# Reading an Interface Change by Change: A Minibinder Against a DUF1990 Domain Protein

The target is a DUF1990 domain-containing protein from *Deinococcus*, possibly one domain of it.

Target sequence: MTVYFSKPEAIALERHLETLKEAPLSFPSLEYAREHYHRDFVEFKVGQGDAAFKRAKVSLQAWSQFNLGWTFAVPQGRRLAVCINVLGLWVLAPHRMMDLRESPRYYRAVLGTLKGNPLSGVEVFEVSLSPFNEVMVRIESYAEPQGIYKLFGWWVRKLQLKVFQSFQARMTTSTVH

Starting minibinder, the first template: MDKDYYFKIPEIGYVLKIDSDGNMYRAISENDGDYEWEKIDDDLDDDDIEELLDPLEKLSKMSSDDLKDYFDDLR

This is the structural model for those sequences.
Amino acid sequence: MTVYFSKPEAIALERHLETLKEAPLSFPSLEYAREHYHRDFVEFKVGQGDAAFKRAKVSLQAWSQFNLGWTFAVPQGRRLAVCINVLGLWVLAPHRMMDLRESPRYYRAVLGTLKGNPLSGVEVFEVSLSPFNEVMVRIESYAEPQGIYKLFGWWVRKLQLKVFQSFQARMTTSTVH
Amino acid sequence: MDKDYYFKIPEIGYVLKIDSDGNMYRAISENDGDYEWEKIDDDLDDDDIEELLDPLEKLSKMSSDDLKDYFDDLR
């Protein structure tokens, strides 16, 4: 587990991700995670029509769900470093992209955790444009705490839900939708 | 919270203060036993903070050898 006393710079996180270039996922498979790990999710409407769909998709592609001030994300190729302020310390949560699907009416990205992540499991980010022109965002996780975070399991889940709910609030209270 | 709580992990230079109103602070410097505090911005309610006290105490009592198993890099 990697921890910083001050908000790390992007280059420090990129350098750490380079050390994980060949690292396997910290869990067996998506199917294993779905069967054995705790499930959390949110699903919400963000608008209507193609323009709303494209805005929501671009937001997820930029990992905006992690840019909340107390969290931020730095991508490097197929890996993503999410950095989380936990009780005044910045905790590094490394991920790898497991799957990416994109079509004119659908987007899905799946992140799997790498070693040193406070969680083991997957996060699934989806946006869809229904036949009735509704734009829906779905964020779903199957995860369990690792190492010392097993002592804080309920709180780690609360932090994860806080990320999902903060993103939902930002996406649904915008006057541009 | 009925009093101030302090949790120290000297091995990593970490000091946490939780005051009686439930505000949390991290020490950013020390001079002659006086800490300079930075407020931690969080949304934890009083019940959440109460549930953190036992895990925080356990963490603060871990030996250096136990802590080495959990921390790979500390900046």

The structures and binding effects described here are all computed predictions; none was measured in a laboratory.

## 1. L to Y at position 16, R to I at position 26, D to F at position 72

Together these changes make a variant expected to be a much weaker binder, and the template stays as it is. In the template, R26 on a binder strand hydrogen-bonds to the backbone of target F5 and G88, and D72, in a loop near the binder's C-terminus, does the same with target M1. L16 has no steady contact. The variant has no reliably predicted placement on the target. Isoleucine and phenylalanine side chains cannot form hydrogen bonds, which may contribute, but the three changes cannot be separated.

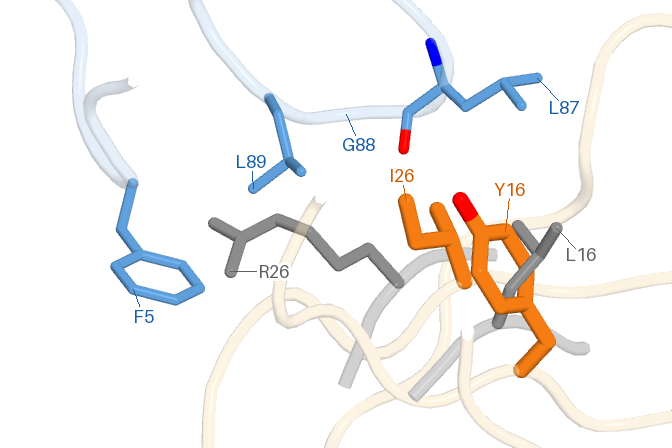
R to I at position 26 and L to Y at position 16, with the variant laid onto the template's pose, near target F5, L87, G88 and L89; old side chains are gray, new ones orange and target residues blue. Here and below, any dashes link polar atoms that lie close in one sampled model; the description keeps to bonds found in a majority of the models.

## 2. Y to E at position 70

With this single change, predicted affinity rises, and E70 enters the template. Position 70 lies on the binder's second helix, where Y70 rests against target G147 and I148. E70 keeps both contacts and adds a side-chain hydrogen bond to the backbone of I148, along with a backbone pairing to M1. The likely advantage is a polar side chain that can satisfy exposed target backbone, which the tyrosine was not doing here.

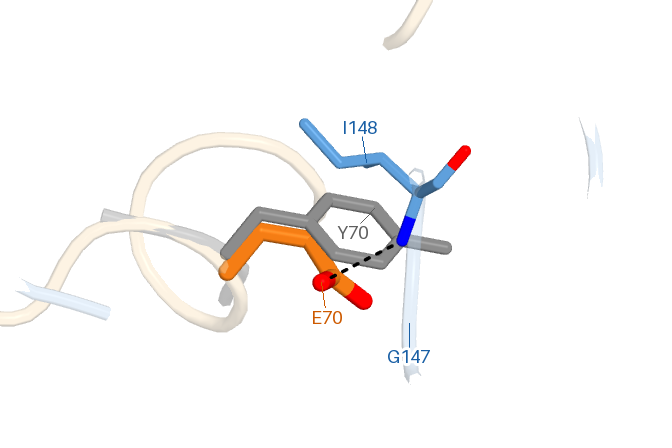
Y to E at position 70, beside target G147 and I148.

## 3. G to K at position 13, L to I at position 44, E to R at position 51

The variant carrying all three changes is expected to be a stronger binder than the template, and replaces it. K13, in a loop, touches target F5 only lightly, as G13 did. I44, also in a loop, keeps the contact with W155, and R51 on the first helix still lies against W154. Elsewhere, D43 loses its salt bridge with K162. The contacts do not account for the gain, nor do they show which change brings it.

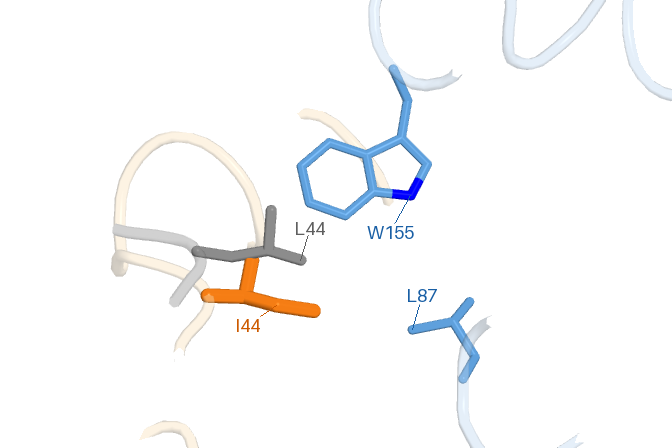
L to I at position 44, with target L87 and W155.

## 4. I to G at position 40, K to L at position 58, D to A at position 73

Predicted affinity falls sharply when these changes are made together, so none is kept. I40, in a loop, covers target L87 and G88; G40 makes no steady contact. L58 still meets L151 from the first helix, and A73, on the C-terminal strand, keeps its backbone pairing with V3 but loses contact with T2. The missing side chain at position 40 probably leaves nonpolar L87 less well covered, though the other two changes may share the blame.

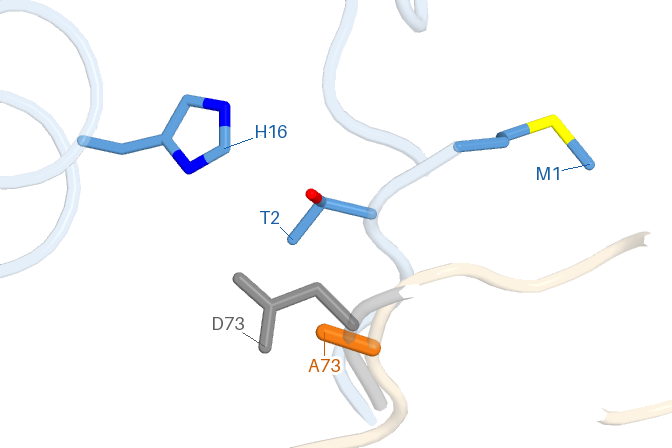
D to A at position 73, near target M1, T2 and H16.

## 5. D to E at position 42

This change leaves predicted affinity about where it was, and the template keeps D42. The residue sits in the loop before the first helix, where the aspartate only grazes target L87. The longer glutamate forms a hydrogen bond to the backbone of L87, yet the prediction does not reward it. A new contact in a model is not, by itself, a stronger binder.

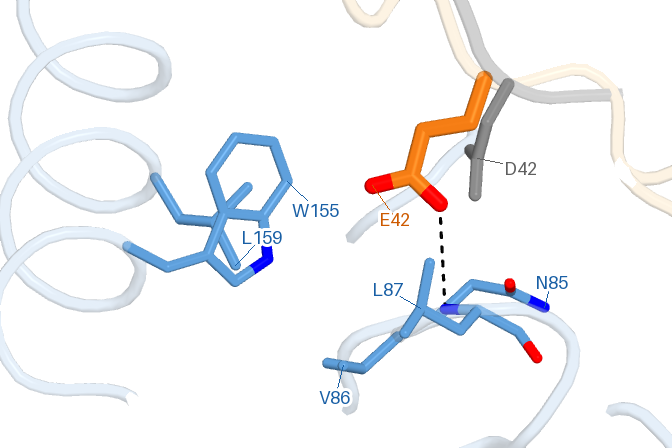
D to E at position 42, near target N85, V86, L87, W155 and L159.

## 6. I to V at position 44, L to I at position 52, D to Y at position 73

The combined variant is expected to be a weaker binder, and the template is unchanged. V44 holds on to W155. On the first helix, L52 nestles among target F152, W154 and W155, whereas I52 keeps only W154 of these and turns to L87. Y73 still touches T2 but gives up the backbone pairing with V3. Poorer cover of the aromatic residues by I52 is a plausible cause, but this trio alone cannot prove it.

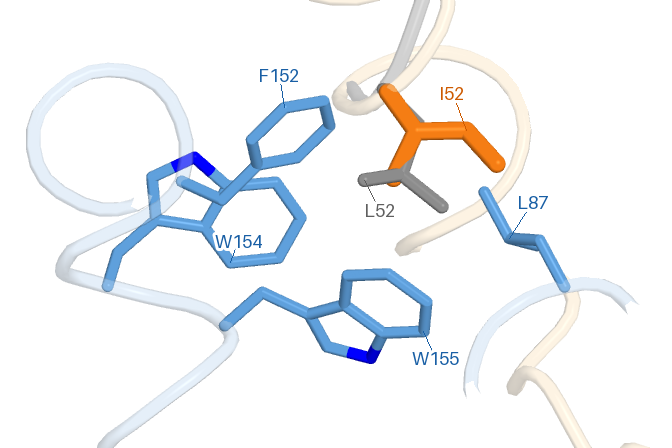
L to I at position 52, among target L87, F152, W154 and W155.

## 7. D to E at position 72

Little separates this variant from the template in predicted affinity, and D72 stays. The aspartate hydrogen-bonds to the backbone of target M1 and also pairs with it backbone to backbone. E72 has neither bond and only brushes M1. Since the acidic charge is unchanged and the result hardly moves, those bonds seem to carry little weight in the prediction.

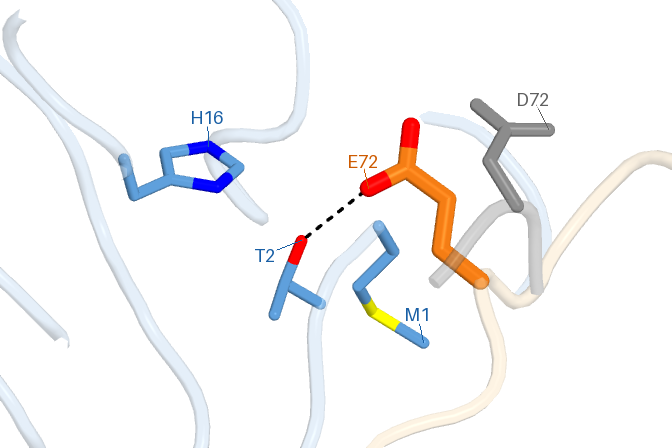
D to E at position 72, near target M1, T2 and H16.

## 8. D to Y at position 73

Taken alone, this change has almost no effect on predicted affinity; the template keeps D73. The aspartate touches target T2 and pairs through its backbone with V3, while Y73 has no steady contact. The lost contacts would suggest a penalty, but none is predicted. The result also bears on step 6: D to Y at position 73 is unlikely to explain that loss by itself, so suspicion shifts to positions 44 and 52 or to the combination.

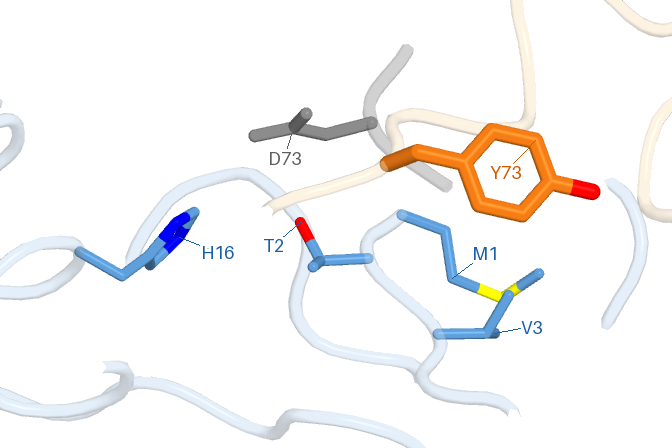
D to Y at position 73, near target M1, T2, V3 and H16.

## 9. D to F at position 48

Here the variant is expected to be a far weaker binder, and D48 remains. On the first helix, D48 lies against target W154 and K158 and forms a salt bridge with K158. F48 loses the lysine and gains W155, while I44 lets go of W155. Phenylalanine suits the tryptophans, but it cannot answer the lysine's positive charge, and that is the likely cost.

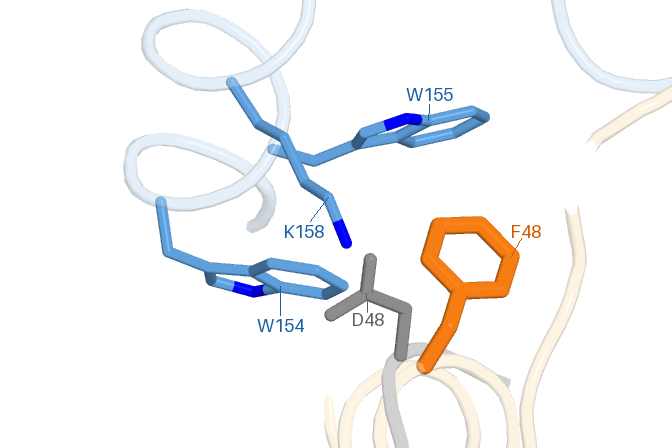
D to F at position 48, near target W154, W155 and K158.

## 10. I to D at position 44, E to Y at position 70, D to R at position 73

Predicted affinity drops steeply for this trio, which is not adopted. The template has I44 against target W155, E70 bonded to the backbone of M1 and I148, and D73 beside T2 and paired with V3. No dependable placement is predicted for the variant, so its new contacts cannot be read. Putting a charged aspartate against W155 and removing the glutamate at position 70 are both plausible causes, but this step cannot divide the blame.

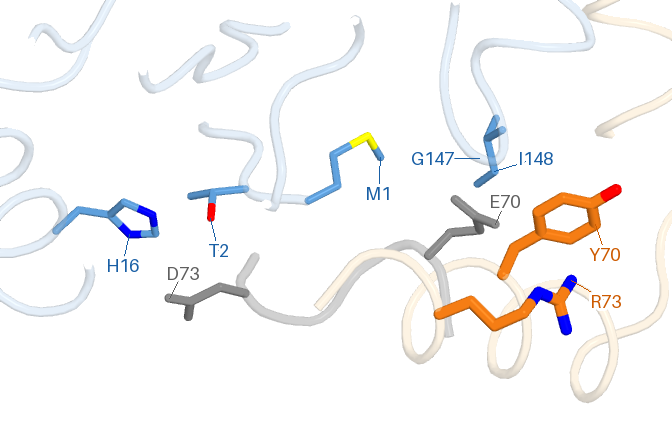
E to Y at position 70 and D to R at position 73, near target M1, T2, H16, G147 and I148.

## 11. D to W at position 43, D to Y at position 72, L to Y at position 74

Together, these changes give a variant expected to be a stronger binder, and all three join the template. D43 had no steady contact. W43, in the loop before the first helix, meets target W70, W155, L159 and K162, and its backbone hydrogen-bonds to K162. Y72 rests on M1. Y74, on the C-terminal strand, stays on F5 but leaves V3. A large aromatic side chain suits the mostly nonpolar surroundings of position 43, a likely contribution to the gain, though the trio shares the credit.

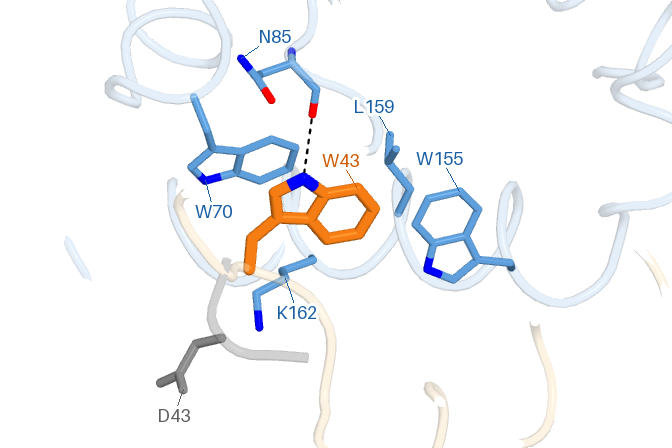
D to W at position 43, among target W70, N85, W155, L159 and K162.

## 12. E to Y at position 70

Reversing the change of step 2 makes predicted affinity fall sharply, and E70 stays. In the template, E70 touches target M1, G147 and I148, pairs with the backbone of M1, and hydrogen-bonds through its side chain to the backbone of I148. With Y70, no reliable placement is predicted. As this is the only change, the case for glutamate no longer rests on step 2 alone: its acidic, hydrogen-bonding side chain appears to matter here.

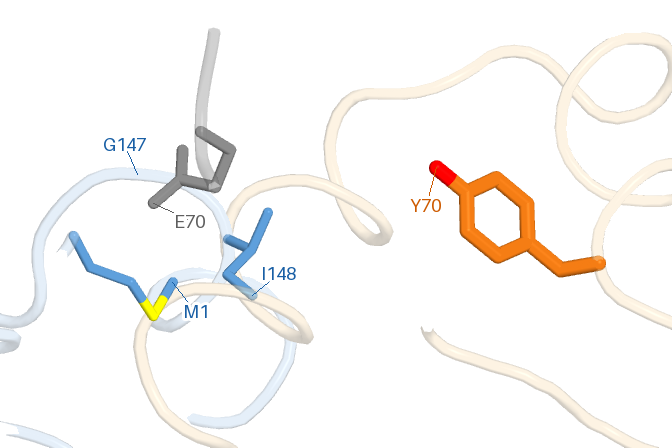
E to Y at position 70, with the variant laid onto the template's pose, near target M1, G147 and I148.

## 13. L to Y at position 52

This variant is expected to be a much weaker binder, and the template keeps L52. Y52 still lies against target W154 and W155, and even gains a hydrogen bond to W155, but it loses F152. Farther away, W43 loses its contacts with K162, and E70 no longer touches M1. The tyrosine is probably too bulky or too polar for a place that a leucine fills among three aromatic residues.

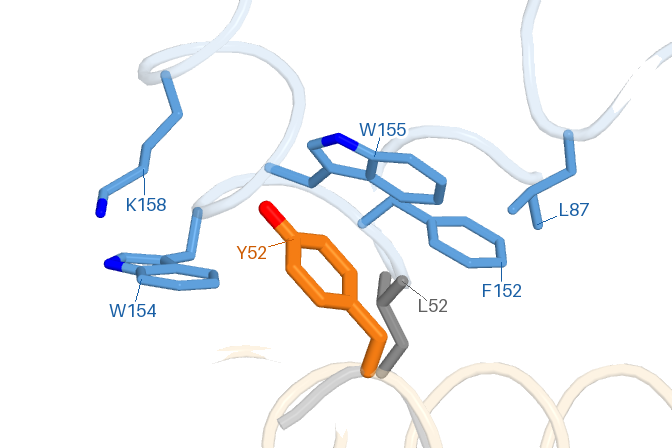
L to Y at position 52, near target L87, F152, W154, W155 and K158.

## 14. R to S at position 51

Predicted affinity barely shifts, and R51 is retained. Both the arginine and the much smaller serine touch target W154 from the first helix. The salt bridge between binder D45 and target K158 disappears, again without a clear penalty. Position 51 therefore looks tolerant, and the arginine's size and charge seem to add little.

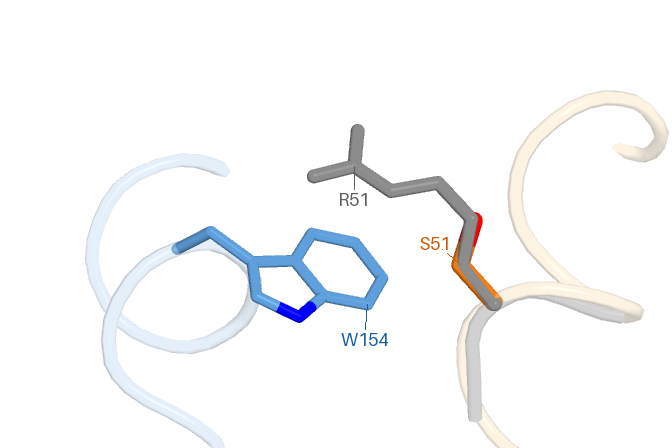
R to S at position 51, beside target W154.

## 15. P to E at position 55, D to R at position 73, Y to L at position 74

As a group, these changes produce a large fall in predicted affinity, and the template stands. E55, on the first helix, keeps target F152 but loses L151. R73 loses the aspartate's contacts with M1, T2 and V3, and L74 no longer reaches F5. L52 also leaves F152. A charged glutamate is a poor match for the nonpolar pair L151 and F152, which may be part of the problem, but the group does not isolate it.

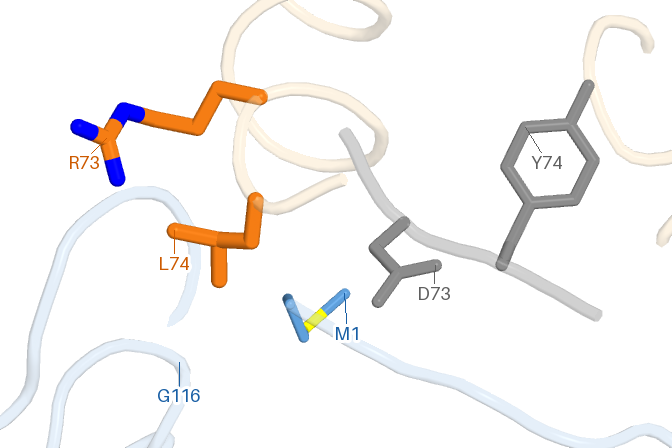
D to R at position 73 and Y to L at position 74, with the template laid onto the variant's pose, near target M1 and G116.

## 16. L to W at position 59

The larger side chain is expected to make a weaker binder, so L59 is kept. Both leucine and tryptophan meet target I148 and F152 from the first helix. The recorded losses lie elsewhere: E70 leaves M1, and D73 loses its hydrogen bond to T2. Extra bulk may disturb the fit, but the contacts at position 59 do not themselves explain the result.

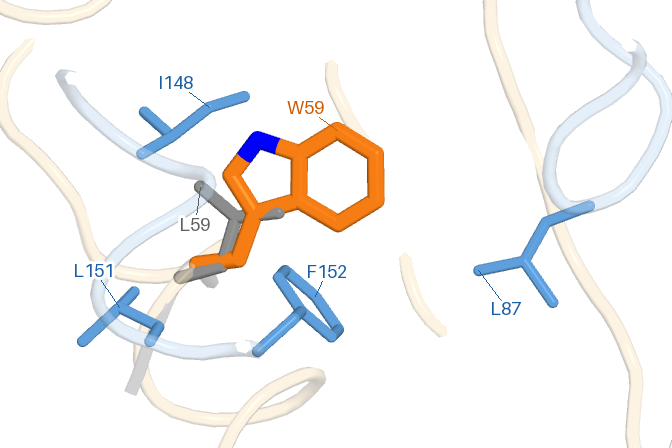
L to W at position 59, near target L87, I148, L151 and F152.

## 17. Y to F at position 72

Removing one hydroxyl group is enough for predicted affinity to fall sharply, and Y72 stays in the template. Both side chains rest on target M1, and no hydrogen bond from Y72 is seen. Around them, W43 loses its contact with K162, and E70 loses its touch and backbone pairing with M1. The contacts at position 72 leave the size of this effect unexplained.

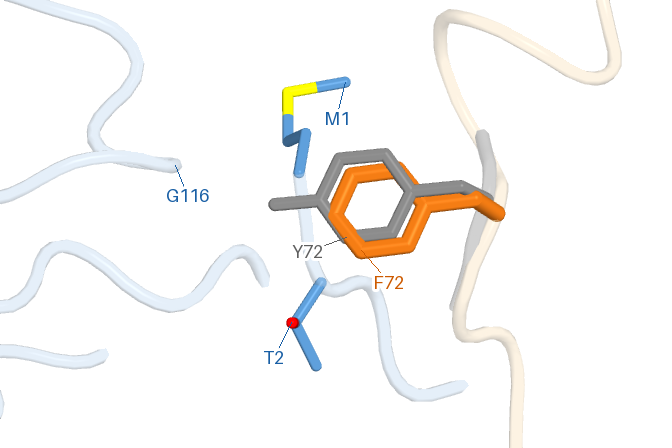
Y to F at position 72, near target M1, T2 and G116.

## 18. Y to L at position 74

On its own, this change makes predicted affinity rise, and the variant becomes the template. L74 keeps the tyrosine's contact with target F5. K13 now settles against F5 and D48 reaches W155, while W43 loses its backbone hydrogen bond to K162 and E70 leaves M1. A compact nonpolar side chain seems to suit F5 better. The result also suggests that the loss in step 15 came from the changes at positions 55 and 73, or from the combination.

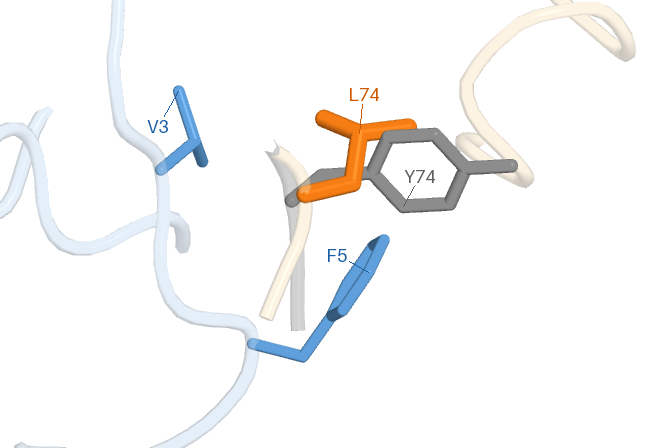
Y to L at position 74, near target V3 and F5.

## The final design

The design from step 18 is the best overall, with a predicted affinity far above that of the starting design. It differs from the start by K13, W43, I44, R51, E70 and Y72; position 74 is back to its original leucine.

Final sequence: MDKDYYFKIPEIKYVLKIDSDGNMYRAISENDGDYEWEKIDDWIDDDDIERLLDPLEKLSKMSSDDLKDEFYDLR

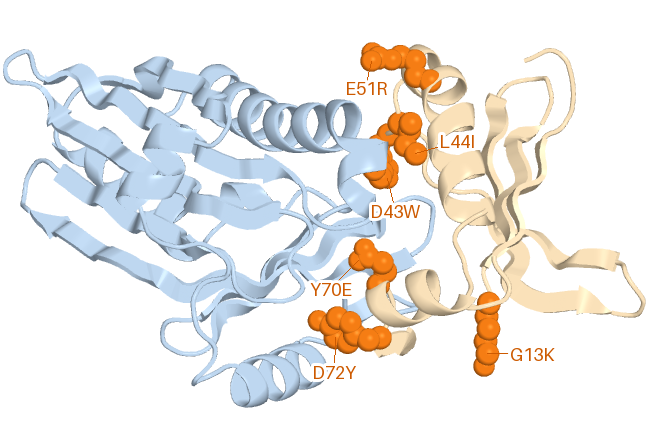
The whole final complex, with the target in pale blue, the binder in pale orange, and the side chains that differ from the start shown as orange spheres.

## What this target wants from a binder

The predictions favor a first helix that sets nonpolar side chains against target F152, W154, W155 and I148. Leucine is the safest choice at positions 52 and 59: tyrosine at 52 and tryptophan at 59 each lower predicted affinity when tried alone. Beside that surface, D48 should stay acidic to face K158.

Position 70 gives the clearest lesson. Glutamate is favored over tyrosine in both directions of the exchange, probably because it can bond to the target's backbone at I148.

In the loop before the first helix, a large aromatic residue at position 43 is promising, though it arrived with other changes. Tyrosine at position 72 came in the same group, and once there it should not be trimmed to phenylalanine. At position 74, leucine is preferred over tyrosine in the later template.

Positions 42 and 51 tolerate the substitutions tried alone. So does position 73 with tyrosine, although alanine and arginine there appeared only in groups that lost. Glycine at position 40, glutamate at 55, aspartate at 44 and isoleucine at 26 also appeared only in losing groups, so they are best avoided, but not proven harmful. Above all, the predictions favor matching nonpolar surface with well-sized nonpolar side chains, and keeping acidic groups where a lysine or exposed backbone can use them.